Designing a minibinder against a Dyadobacter DUF2958 protein

The surface this binder covers is made of strands, a loop rich in aromatic side chains and a few helical residues. It mixes hydrophobic groups with acidic ones, and it belongs to a DUF2958 family protein from Dyadobacter.

The target sequence, which may be one domain of that protein, is: MSRLLTPAEQALLEENGMRTDQGNEIDPPPVVKLFAVNGVATWLLTELSPFYPGMAFGLADLNDGKPELDNVFMPELETVQFDDDGGFIVEKDEDFKPEYPLSVFTEAAIMCGKITEDPEQLALAQRRLESRAP

The starting minibinder, 90 residues long, is: MKELAERILALMPNPTRNDRMGVSFLLFLAKSEPVSEEVIEQAGKALFELTRRSMKGEKDEEVWERERKSPEAQRRQGKLVIEILKKAAQ

Co-folded model of the target and the binder:
Amino acid sequence: MSRLLTPAEQALLEENGMRTDQGNEIDPPPVVKLFAVNGVATWLLTELSPFYPGMAFGLADLNDGKPELDNVFMPELETVQFDDDGGFIVEKDEDFKPEYPLSVFTEAAIMCGKITEDPEQLALAQRRLESRAP
Amino acid sequence: MKELAERILALMPNPTRNDRMGVSFLLFLAKSEPVSEEVIEQAGKALFELTRRSMKGEKDEEVWERERKSPEAQRRQGKLVIEILKKAAQ
């Protein structure tokens, strides 16, 4: 049972993970946006592993200027406590409505040094990706 | 942790994203304190899954299929891989 993911979200994430494992090249929009309530981290997830329980994949921004695609272990997010300035909790952004695939969010994040949902930055990122496609 | 993951992946021919997930999963499990029976079993199953593609079509595939379903083999391999990964992380 996941505190952060609904059964429907889990099913879609797992479907994406299965397609990737089968060698299909997919570029879905993020299924969920997770964030630390103190603002130090954001994740846009597209996949859950069908074979390694709790392993997810997506775009991670740990507030270090270096957002990147990465593997994420969901149990760590669901029980995260940091003790530098007290603990924090990871929550799901219930208002997140992505209009672009993960690759566009990733390009925009690299351009900005952080995950962004700014429509102008996303549109620019999309154009940059299209200009580099053979 | 990421450095160790990359060193492990460098030993694998043409690692897929799923292979990267499997290696990361094993490293997360190896961080457990204490190491539970459930963690040991999960690690063994993950190790068998990581080798599935390399065993496909090989002469030992039938042995591998029997071993991966065996709780004893899962625990043996899980205990070994966790021990190795904990030492490698020191």
């Amino acid at each position: 049972m996941s505190r952060l993911l609904t059964p429907a979200e889990q099913a879609l994430l797992e479907e994406n993970g299965m397609r990737t494992d089968q060698g299909n090249e997919i570029d879905p929009p993020p299924v969920v946006k997770l964030f630390a309530v103190n603002g130090v981290a954001t994740w846009l997830l597209t996949e859950l592993s069908p074979f390694y329980p709790g392993m997810a994949f997506g775009l991670a921004d740990l507030n270090d200027g270096k957002p990147e695609l990465d593997n994420v272990f969901m149990p760590e997010l669901e029980t995260v406590q940091f003790d530098d300035d007290g603990g924090f909790i990871v929550e799901k952004d219930e208002d997140f409505k992505p209009e672009y695939p993960l690759s566009v969010f990733t390009e925009a994040a690299i351009m900005c040094g952080k995950i962004t949902e700014d429509p102008e930055q996303l549109a620019l990122a999309q154009r940059r990706l299209e200009s580099r496609a053979p | 942790m990421k450095e160790l993951a990359e060193r492990i992946l460098a030993l694998m021919p043409n690692p897929t994203r799923n292979d990267r997930m499997g290696v990361s999963f094993l490293l997360f499990l190896a961080k457990s304190e204490p190491v539970s029976e459930e963690v040991i079993e999960q690690a063994g199953k993950a190790l068998f899954e990581l080798t599935r593609r390399s065993m496909k079509g090989e002469k030992d595939e039938e042995v591998w299929e029997r071993e991966r379903k065996s709780p004893e083999a899962q625990r043996r391999q899980g205990k070994l891989v966790i021990e190795i990964l904990k030492k490698a992380a020191q």

All structures here are computed, so every effect on binding is a prediction rather than a measurement.

The binder's second helix supplies most of the starting interface. Its Met21, Phe25 and Phe28 lie across a target patch that includes Tyr52, Pro53, Met55, Phe57 and Phe73, while the third helix meets the target loop at Phe51 and Tyr52. Salt bridges join binder Lys2 to target Glu68 and Asp70, binder Arg17 to target Glu47, binder Lys31 to target Glu76, and binder Arg52 to target Asp21. Each round mutates the working design, meaning the best design so far, and is judged against it.

What happens if we change binder Ser24 to Asn, on the second helix, where the serine donates or accepts a hydrogen bond with target Asn71? Predicted binding stays about level. Asparagine bonds to the same partner, so either small polar side chain seems able to do the job. The working design keeps serine.

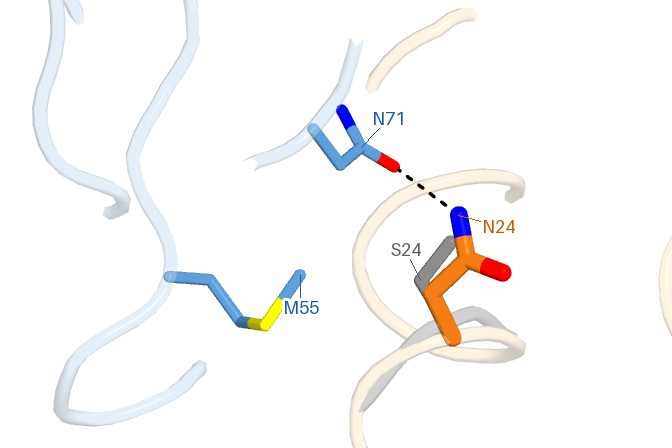
Binder Ser24 to Asn is shown with the old side chain gray, the new one orange, and target Met55 and Asn71 blue. Here and below, any dashes link polar atoms that lie close in one sampled model; only those that persist from model to model count as bonds in the text.

On the same helix, binder Asn18 hydrogen-bonds to target Asp21, so what do we expect from Asn18 to Glu? The mutation is expected neither to help nor to hurt, and it is not kept. Glutamate puts a negative charge near that of target Asp21, while binder Met21 trades target Ala56 and Phe57 for Met55. These contacts do not explain why the like charges are tolerated.

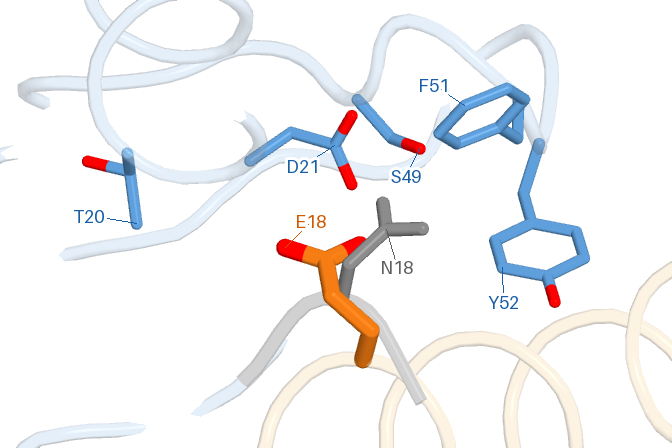
Binder Asn18 to Glu appears with target Thr20, Asp21, Ser49, Phe51 and Tyr52.

How about Phe28 to Trp together with Ala46 to Met? Binder Phe28 rests against target Met55, Phe73 and Glu76, and binder Ala46, on the third helix, against target Tyr52. The pair is predicted to impair binding severely and is dropped. The binder can no longer be placed reliably on the target. Both side chains grow, so crowding is plausible, though we cannot blame either alone.

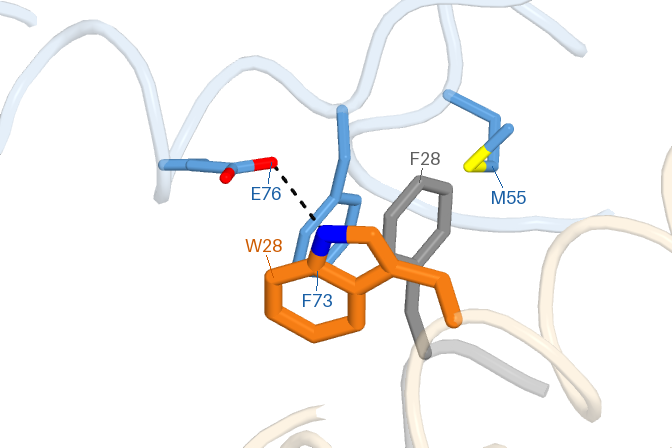
Binder Phe28 to Trp is shown with target Met55, Phe73 and Glu76.

What does binder Leu50 to Pro do, at a third-helix position that only grazes target Tyr52? It is expected to hurt badly, so leucine stays. No dependable bound arrangement emerges. Proline lacks the backbone amide hydrogen that a helix uses for bonding, and it probably distorts the segment facing the target loop.

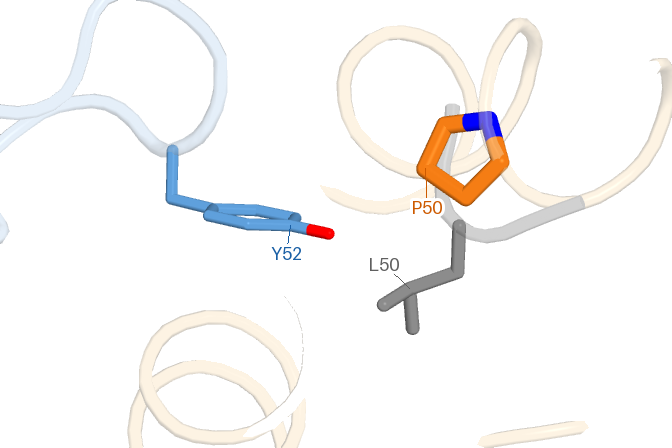
Binder Leu50 to Pro appears beside target Tyr52.

Next door, binder Glu49 lies against target Phe51 and Tyr52, so how does Glu49 to Phe fare? Binding is predicted to be much the same, and glutamate remains. The new ring meets the same aromatic partners. The glutamate's carbon chain may already supply what contact this spot can use.

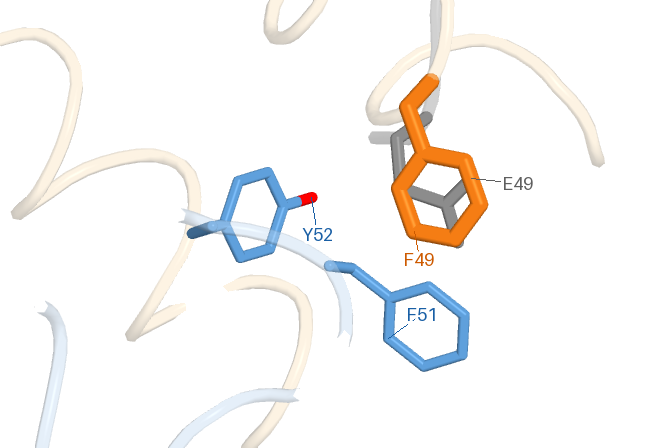
Binder Glu49 to Phe is shown with target Phe51 and Tyr52.

What if the binder takes Arg17 to Leu and Asn18 to Ile at once? The arginine forms a salt bridge with target Glu47 and leans on target Phe57, and the asparagine bonds to target Asp21. Together the mutations are predicted to diminish binding sharply, and neither is kept. Leucine hardly reaches target Phe57, and isoleucine sets a nonpolar group against target Asp21. Losing the polar pairings is the likely cost, although each mutation's share is unknown.

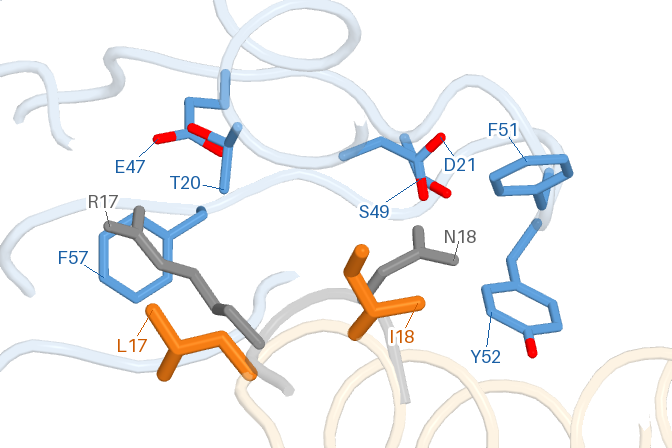
Binder Arg17 to Leu and Asn18 to Ile appear with target residues including Asp21, Glu47 and Phe57.

And Asn18 to Thr with Phe25 to Val? Besides the binder's hydrogen-bond partner for target Asp21, this replaces a second-helix ring nestled among target Tyr52, Pro53, Met55 and Phe73. The combination is expected to hurt greatly and is set aside. There is no trustworthy complex to inspect. Valine may be too short to fill the ring's place, and both new residues branch near the backbone, which helices tend to disfavor.

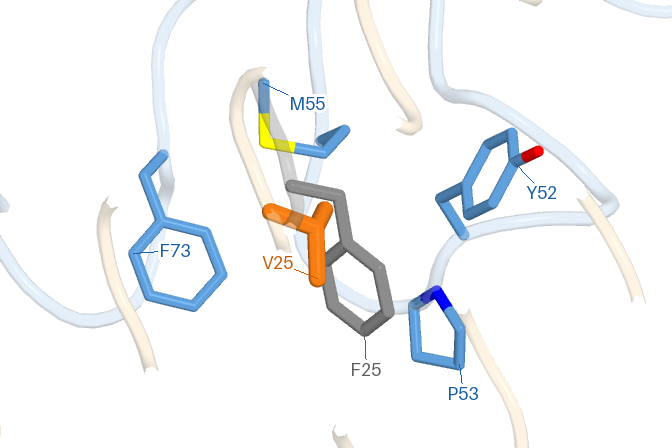
Binder Phe25 to Val is shown with target Tyr52, Pro53, Met55 and Phe73.

What follows from Lys31 to Arg and Glu49 to Gln? Binder Lys31, on the second helix, pairs with target Glu76, while binder Glu49 contacts target Phe51 and Tyr52. Little change in binding is predicted, so the working design stands. Arginine only brushes target Glu76, and glutamine keeps the aromatic contacts. Unless the effects cancel, neither that salt bridge nor the charge at binder position 49 seems decisive.

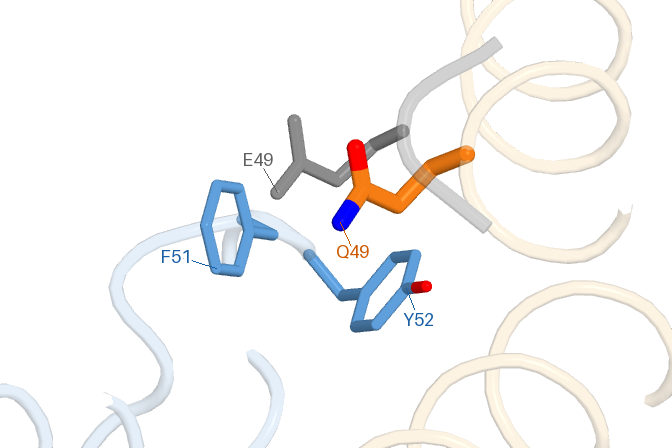
Binder Glu49 to Gln appears with target Phe51 and Tyr52.

Returning to binder Leu50 and its faint contact with target Tyr52, what about Leu50 to Val? This is predicted to leave binding about where it is, and leucine is retained. Valine makes fuller contact with the tyrosine without evident benefit. That supports the idea that proline's trouble lies in the backbone.

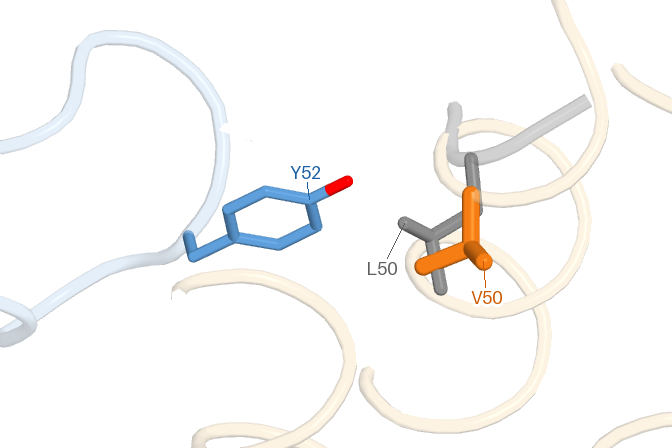
Binder Leu50 to Val is shown beside target Tyr52.

What would you expect from binder Asn18 to Lys, again replacing the hydrogen bond to target Asp21? The mutation is predicted to improve binding, and Lys18 enters the working design. The lysine lies against target Phe51, probably using its long carbon chain to cover the ring. Its positive charge may also suit the acidic neighborhood, but glutamate's neutral result argues against charge as the whole explanation.

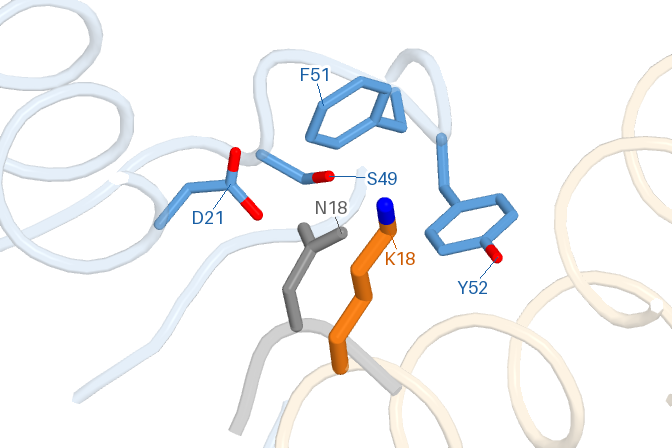
Binder Asn18 to Lys appears with target Asp21, Ser49, Phe51 and Tyr52.

With Lys18 in place, how does the binder respond to Phe25 to Asp, where the ring meets target Tyr52, Pro53, Met55 and Phe73? Aspartate is predicted to impair binding drastically, so the ring stays. The modeling settles on no convincing complex. A short, charged group probably leaves this hydrophobic site unfilled and is costly to remove from water.

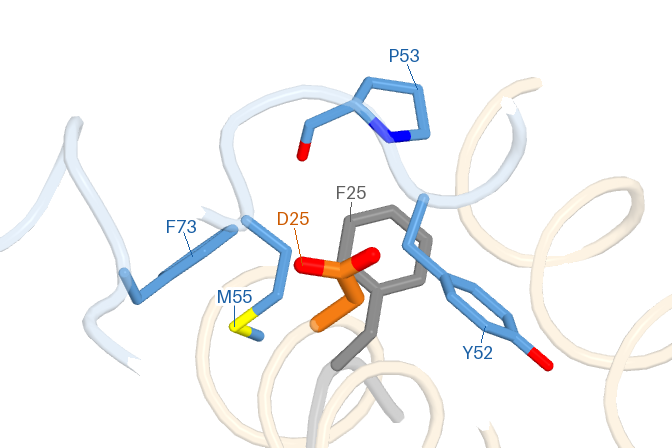
Binder Phe25 to Asp is shown with target Tyr52, Pro53, Met55 and Phe73.

What comes of pairing Phe28 to His with Ala46 to Phe? Binder Phe28 touches target Met55, Phe73 and Glu76, and binder Ala46 touches target Tyr52. This round is expected to hurt a great deal and is not carried forward. Histidine keeps target Phe73 and hydrogen-bonds to target Glu76, but the new phenylalanine only skims target Tyr52. Binder Lys18 gains that tyrosine, while binder Met21 loses target Ala56 and Phe57 and binder Glu49 loses target Phe51. Such scattered changes suggest a shifted interface, which either mutation could cause.

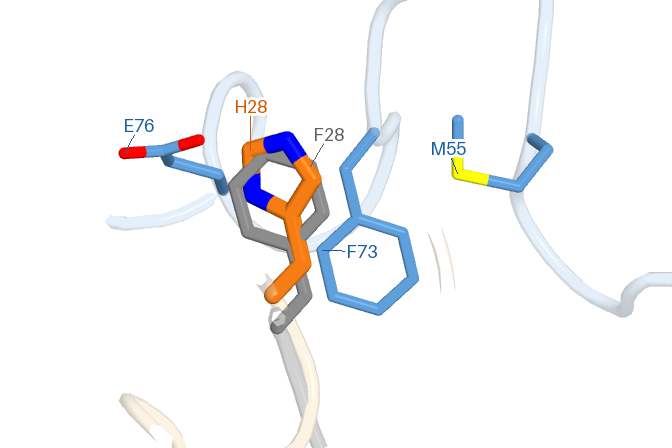
Binder Phe28 to His appears with target Met55, Phe73 and Glu76.

What about binder Ala46 to Lys by itself, at that same contact with target Tyr52? It is predicted to diminish binding steeply, and alanine stays. The binder's position on the target becomes uncertain. Here the effect belongs to position 46 alone, and a reasonable inference is that a long, charged side chain cannot fit so close to the tyrosine.

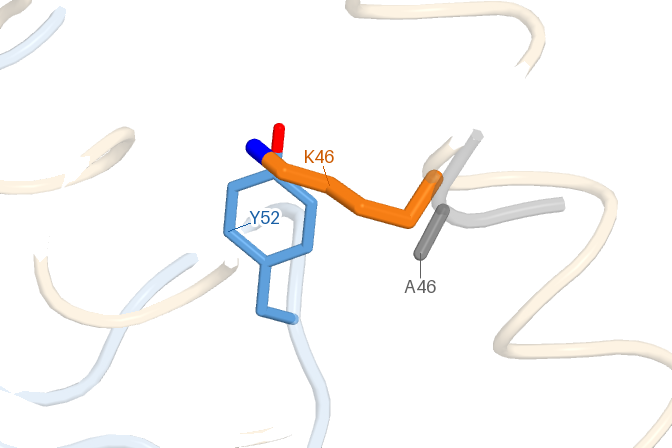
Binder Ala46 to Lys is overlaid on the earlier design's pose beside target Tyr52.

Where does binder Phe25 to Tyr take us, in the site lined by target Tyr52, Pro53, Met55 and Phe73? Expected binding hardly moves, and phenylalanine is kept. Tyrosine preserves all those contacts, which suggests that the ring does the work and the added hydroxyl is simply tolerated.

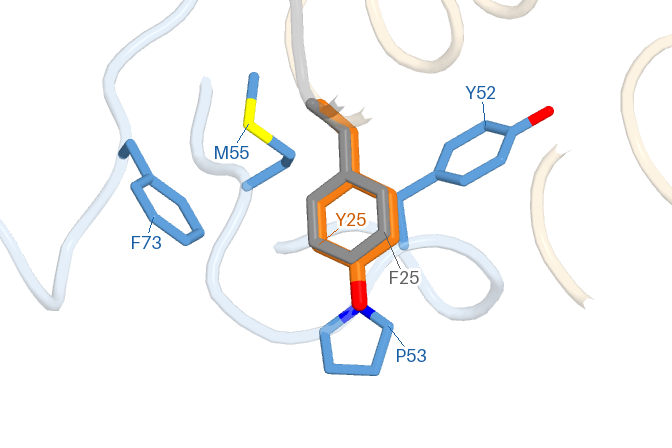
Binder Phe25 to Tyr is shown with target Tyr52, Pro53, Met55 and Phe73.

How do Lys18 to Ile and Phe25 to Asn fare together? Binder Lys18 covers target Phe51, and binder Phe25 occupies the site just described. The pair is predicted to impair binding heavily and is discarded. Isoleucine makes only glancing contact with target Thr20, Asp21 and Tyr52. Asparagine keeps target Tyr52 and Met55 but misses Pro53 and Phe73, and binder Met21 loses target Ala56 and Phe57. This fits a need for the ring, though removing the lysine may contribute too.

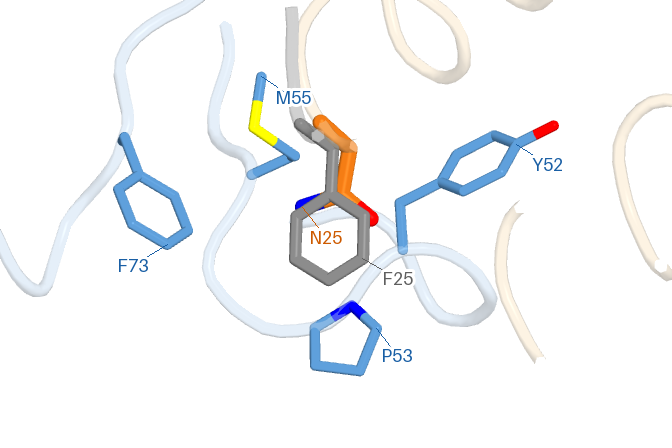
Binder Phe25 to Asn appears with target Tyr52, Pro53, Met55 and Phe73.

What is the effect of binder Phe28 to Met, replacing the ring against target Met55, Phe73 and Glu76? No clear change in binding is predicted, and the mutation is left behind. Methionine reaches target Phe73 and Glu76 but not Met55, and binder Met21 again loses target Ala56 and Phe57. Binder position 28 apparently can do without a ring.

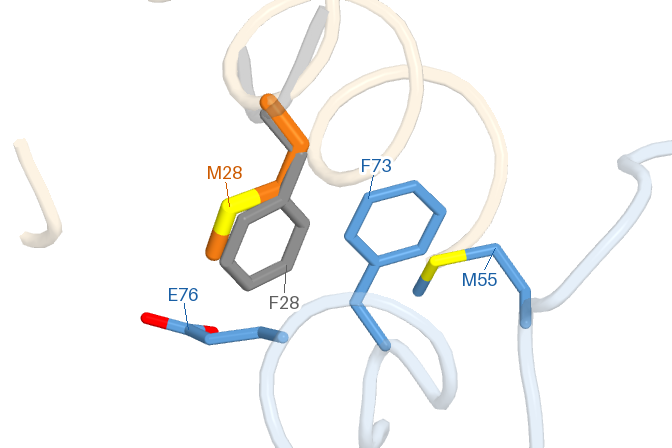
Binder Phe28 to Met is shown with target Met55, Phe73 and Glu76.

And binder Phe28 to His alone, starting from those same contacts with target Met55, Phe73 and Glu76? It is predicted to boost binding, so His28 joins Lys18 in the working design. Histidine rests on target Phe73, and binder Met21 loses target Ala56. The contacts do not explain the gain, though a smaller, more polar ring may suit a spot near an acidic residue. This variant differs from the earlier histidine pair only at position 46, so we can now trace that pair's predicted loss to Ala46 to Phe.

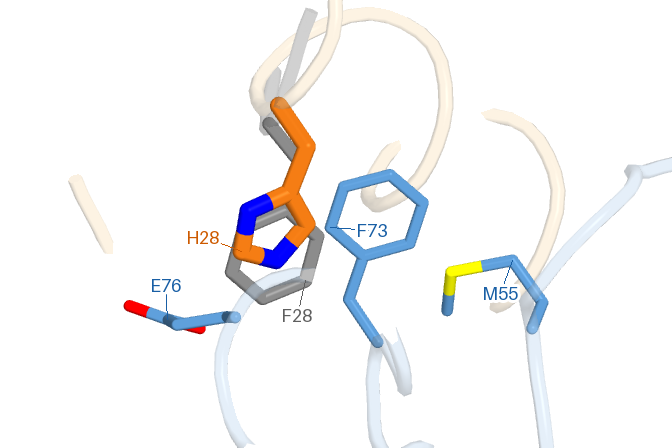
Binder Phe28 to His is drawn beside target Met55, Phe73 and Glu76.

What happens with Ser24 to Asp plus Ala46 to Gly? In the current model, binder Ser24 just brushes target Met55, and binder Ala46 sits against target Tyr52. The pair is expected to help, and both mutations are carried forward. Aspartate hydrogen-bonds to target Asn71 despite the nearby negative charge of target Asp70, while glycine scarcely meets the tyrosine. Binder Lys2 gains a salt bridge to target Asp70, binder His28 reaches target Met55, and binder Leu50 makes a backbone hydrogen bond with target Tyr52. Removing the methyl group may let the helices settle closer, but we cannot divide the credit between the mutations.

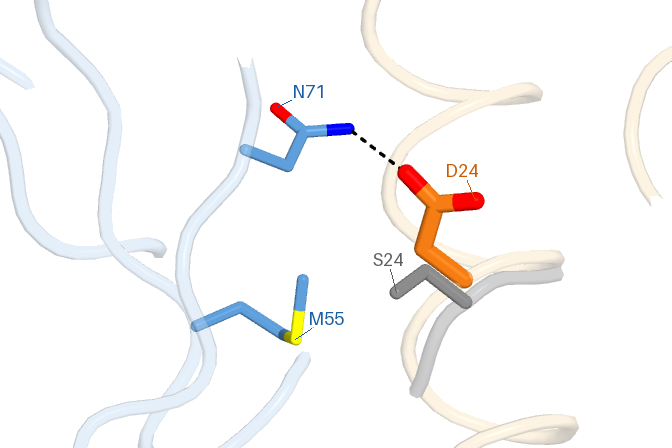
Binder Ser24 to Asp appears with target Met55 and Asn71.

What does a charge reversal, binder Glu58 to Lys, do in a loop that makes no consistent contact with the target? Predicted binding is essentially unchanged, and glutamate stays. Lysine finds no lasting partner either, probably because it is too far from the acidic surface.

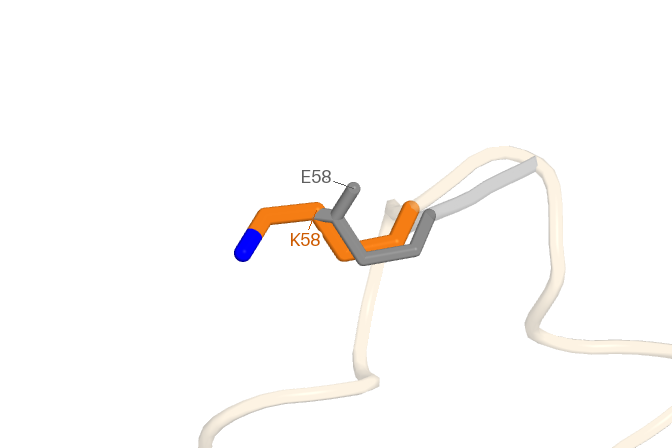
Binder Glu58 to Lys is shown with no target residue near enough to draw.

The best design overall carries Asn18 to Lys, Ser24 to Asp, Phe28 to His and Ala46 to Gly. It is predicted to bind far better than the starting design, and its interface is modeled with confidence.

Its sequence is: MKELAERILALMPNPTRKDRMGVDFLLHLAKSEPVSEEVIEQAGKGLFELTRRSMKGEKDEEVWERERKSPEAQRRQGKLVIEILKKAAQ

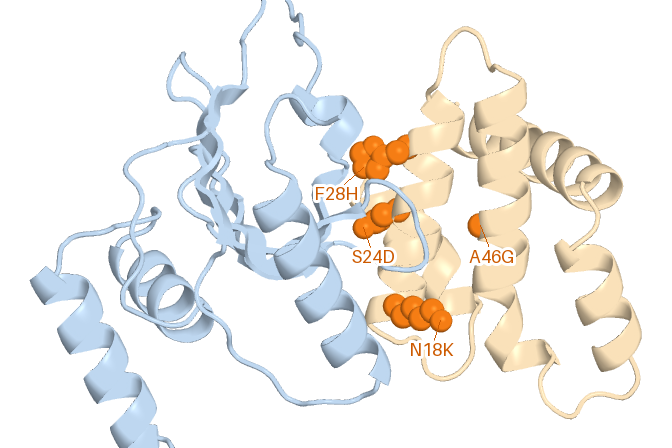
The whole final complex shows the target in pale blue and the binder in pale orange, with side chains that differ from the start as orange spheres.

So what does this target want from a binder? The predictions favor an aromatic ring, phenylalanine or tyrosine, at binder position 25, set among target Tyr52, Pro53, Met55 and Phe73. Beside it, binder Met21 covers target Ser49, Tyr52, Met55 and Asn71 in the final model, although no round mutates it. Histidine is preferred at binder position 28, and lysine at 18, where it ends up both touching target Phe51 and forming a salt bridge with target Asp21.

Around this center, the favored design answers the target's acidic residues with binder Lys2, Arg17 and Lys31, none of which is tested alone. It also combines a hydrogen-bonding aspartate at binder position 24 with glycine at 46, leaving room for target Tyr52. Binder position 49 is permissive, and position 50 accepts leucine or valine. The predictions argue against large side chains at binder position 46, small or charged replacements for the ring at 25, making 17 and 18 hydrophobic together, and proline at 50 in the third helix.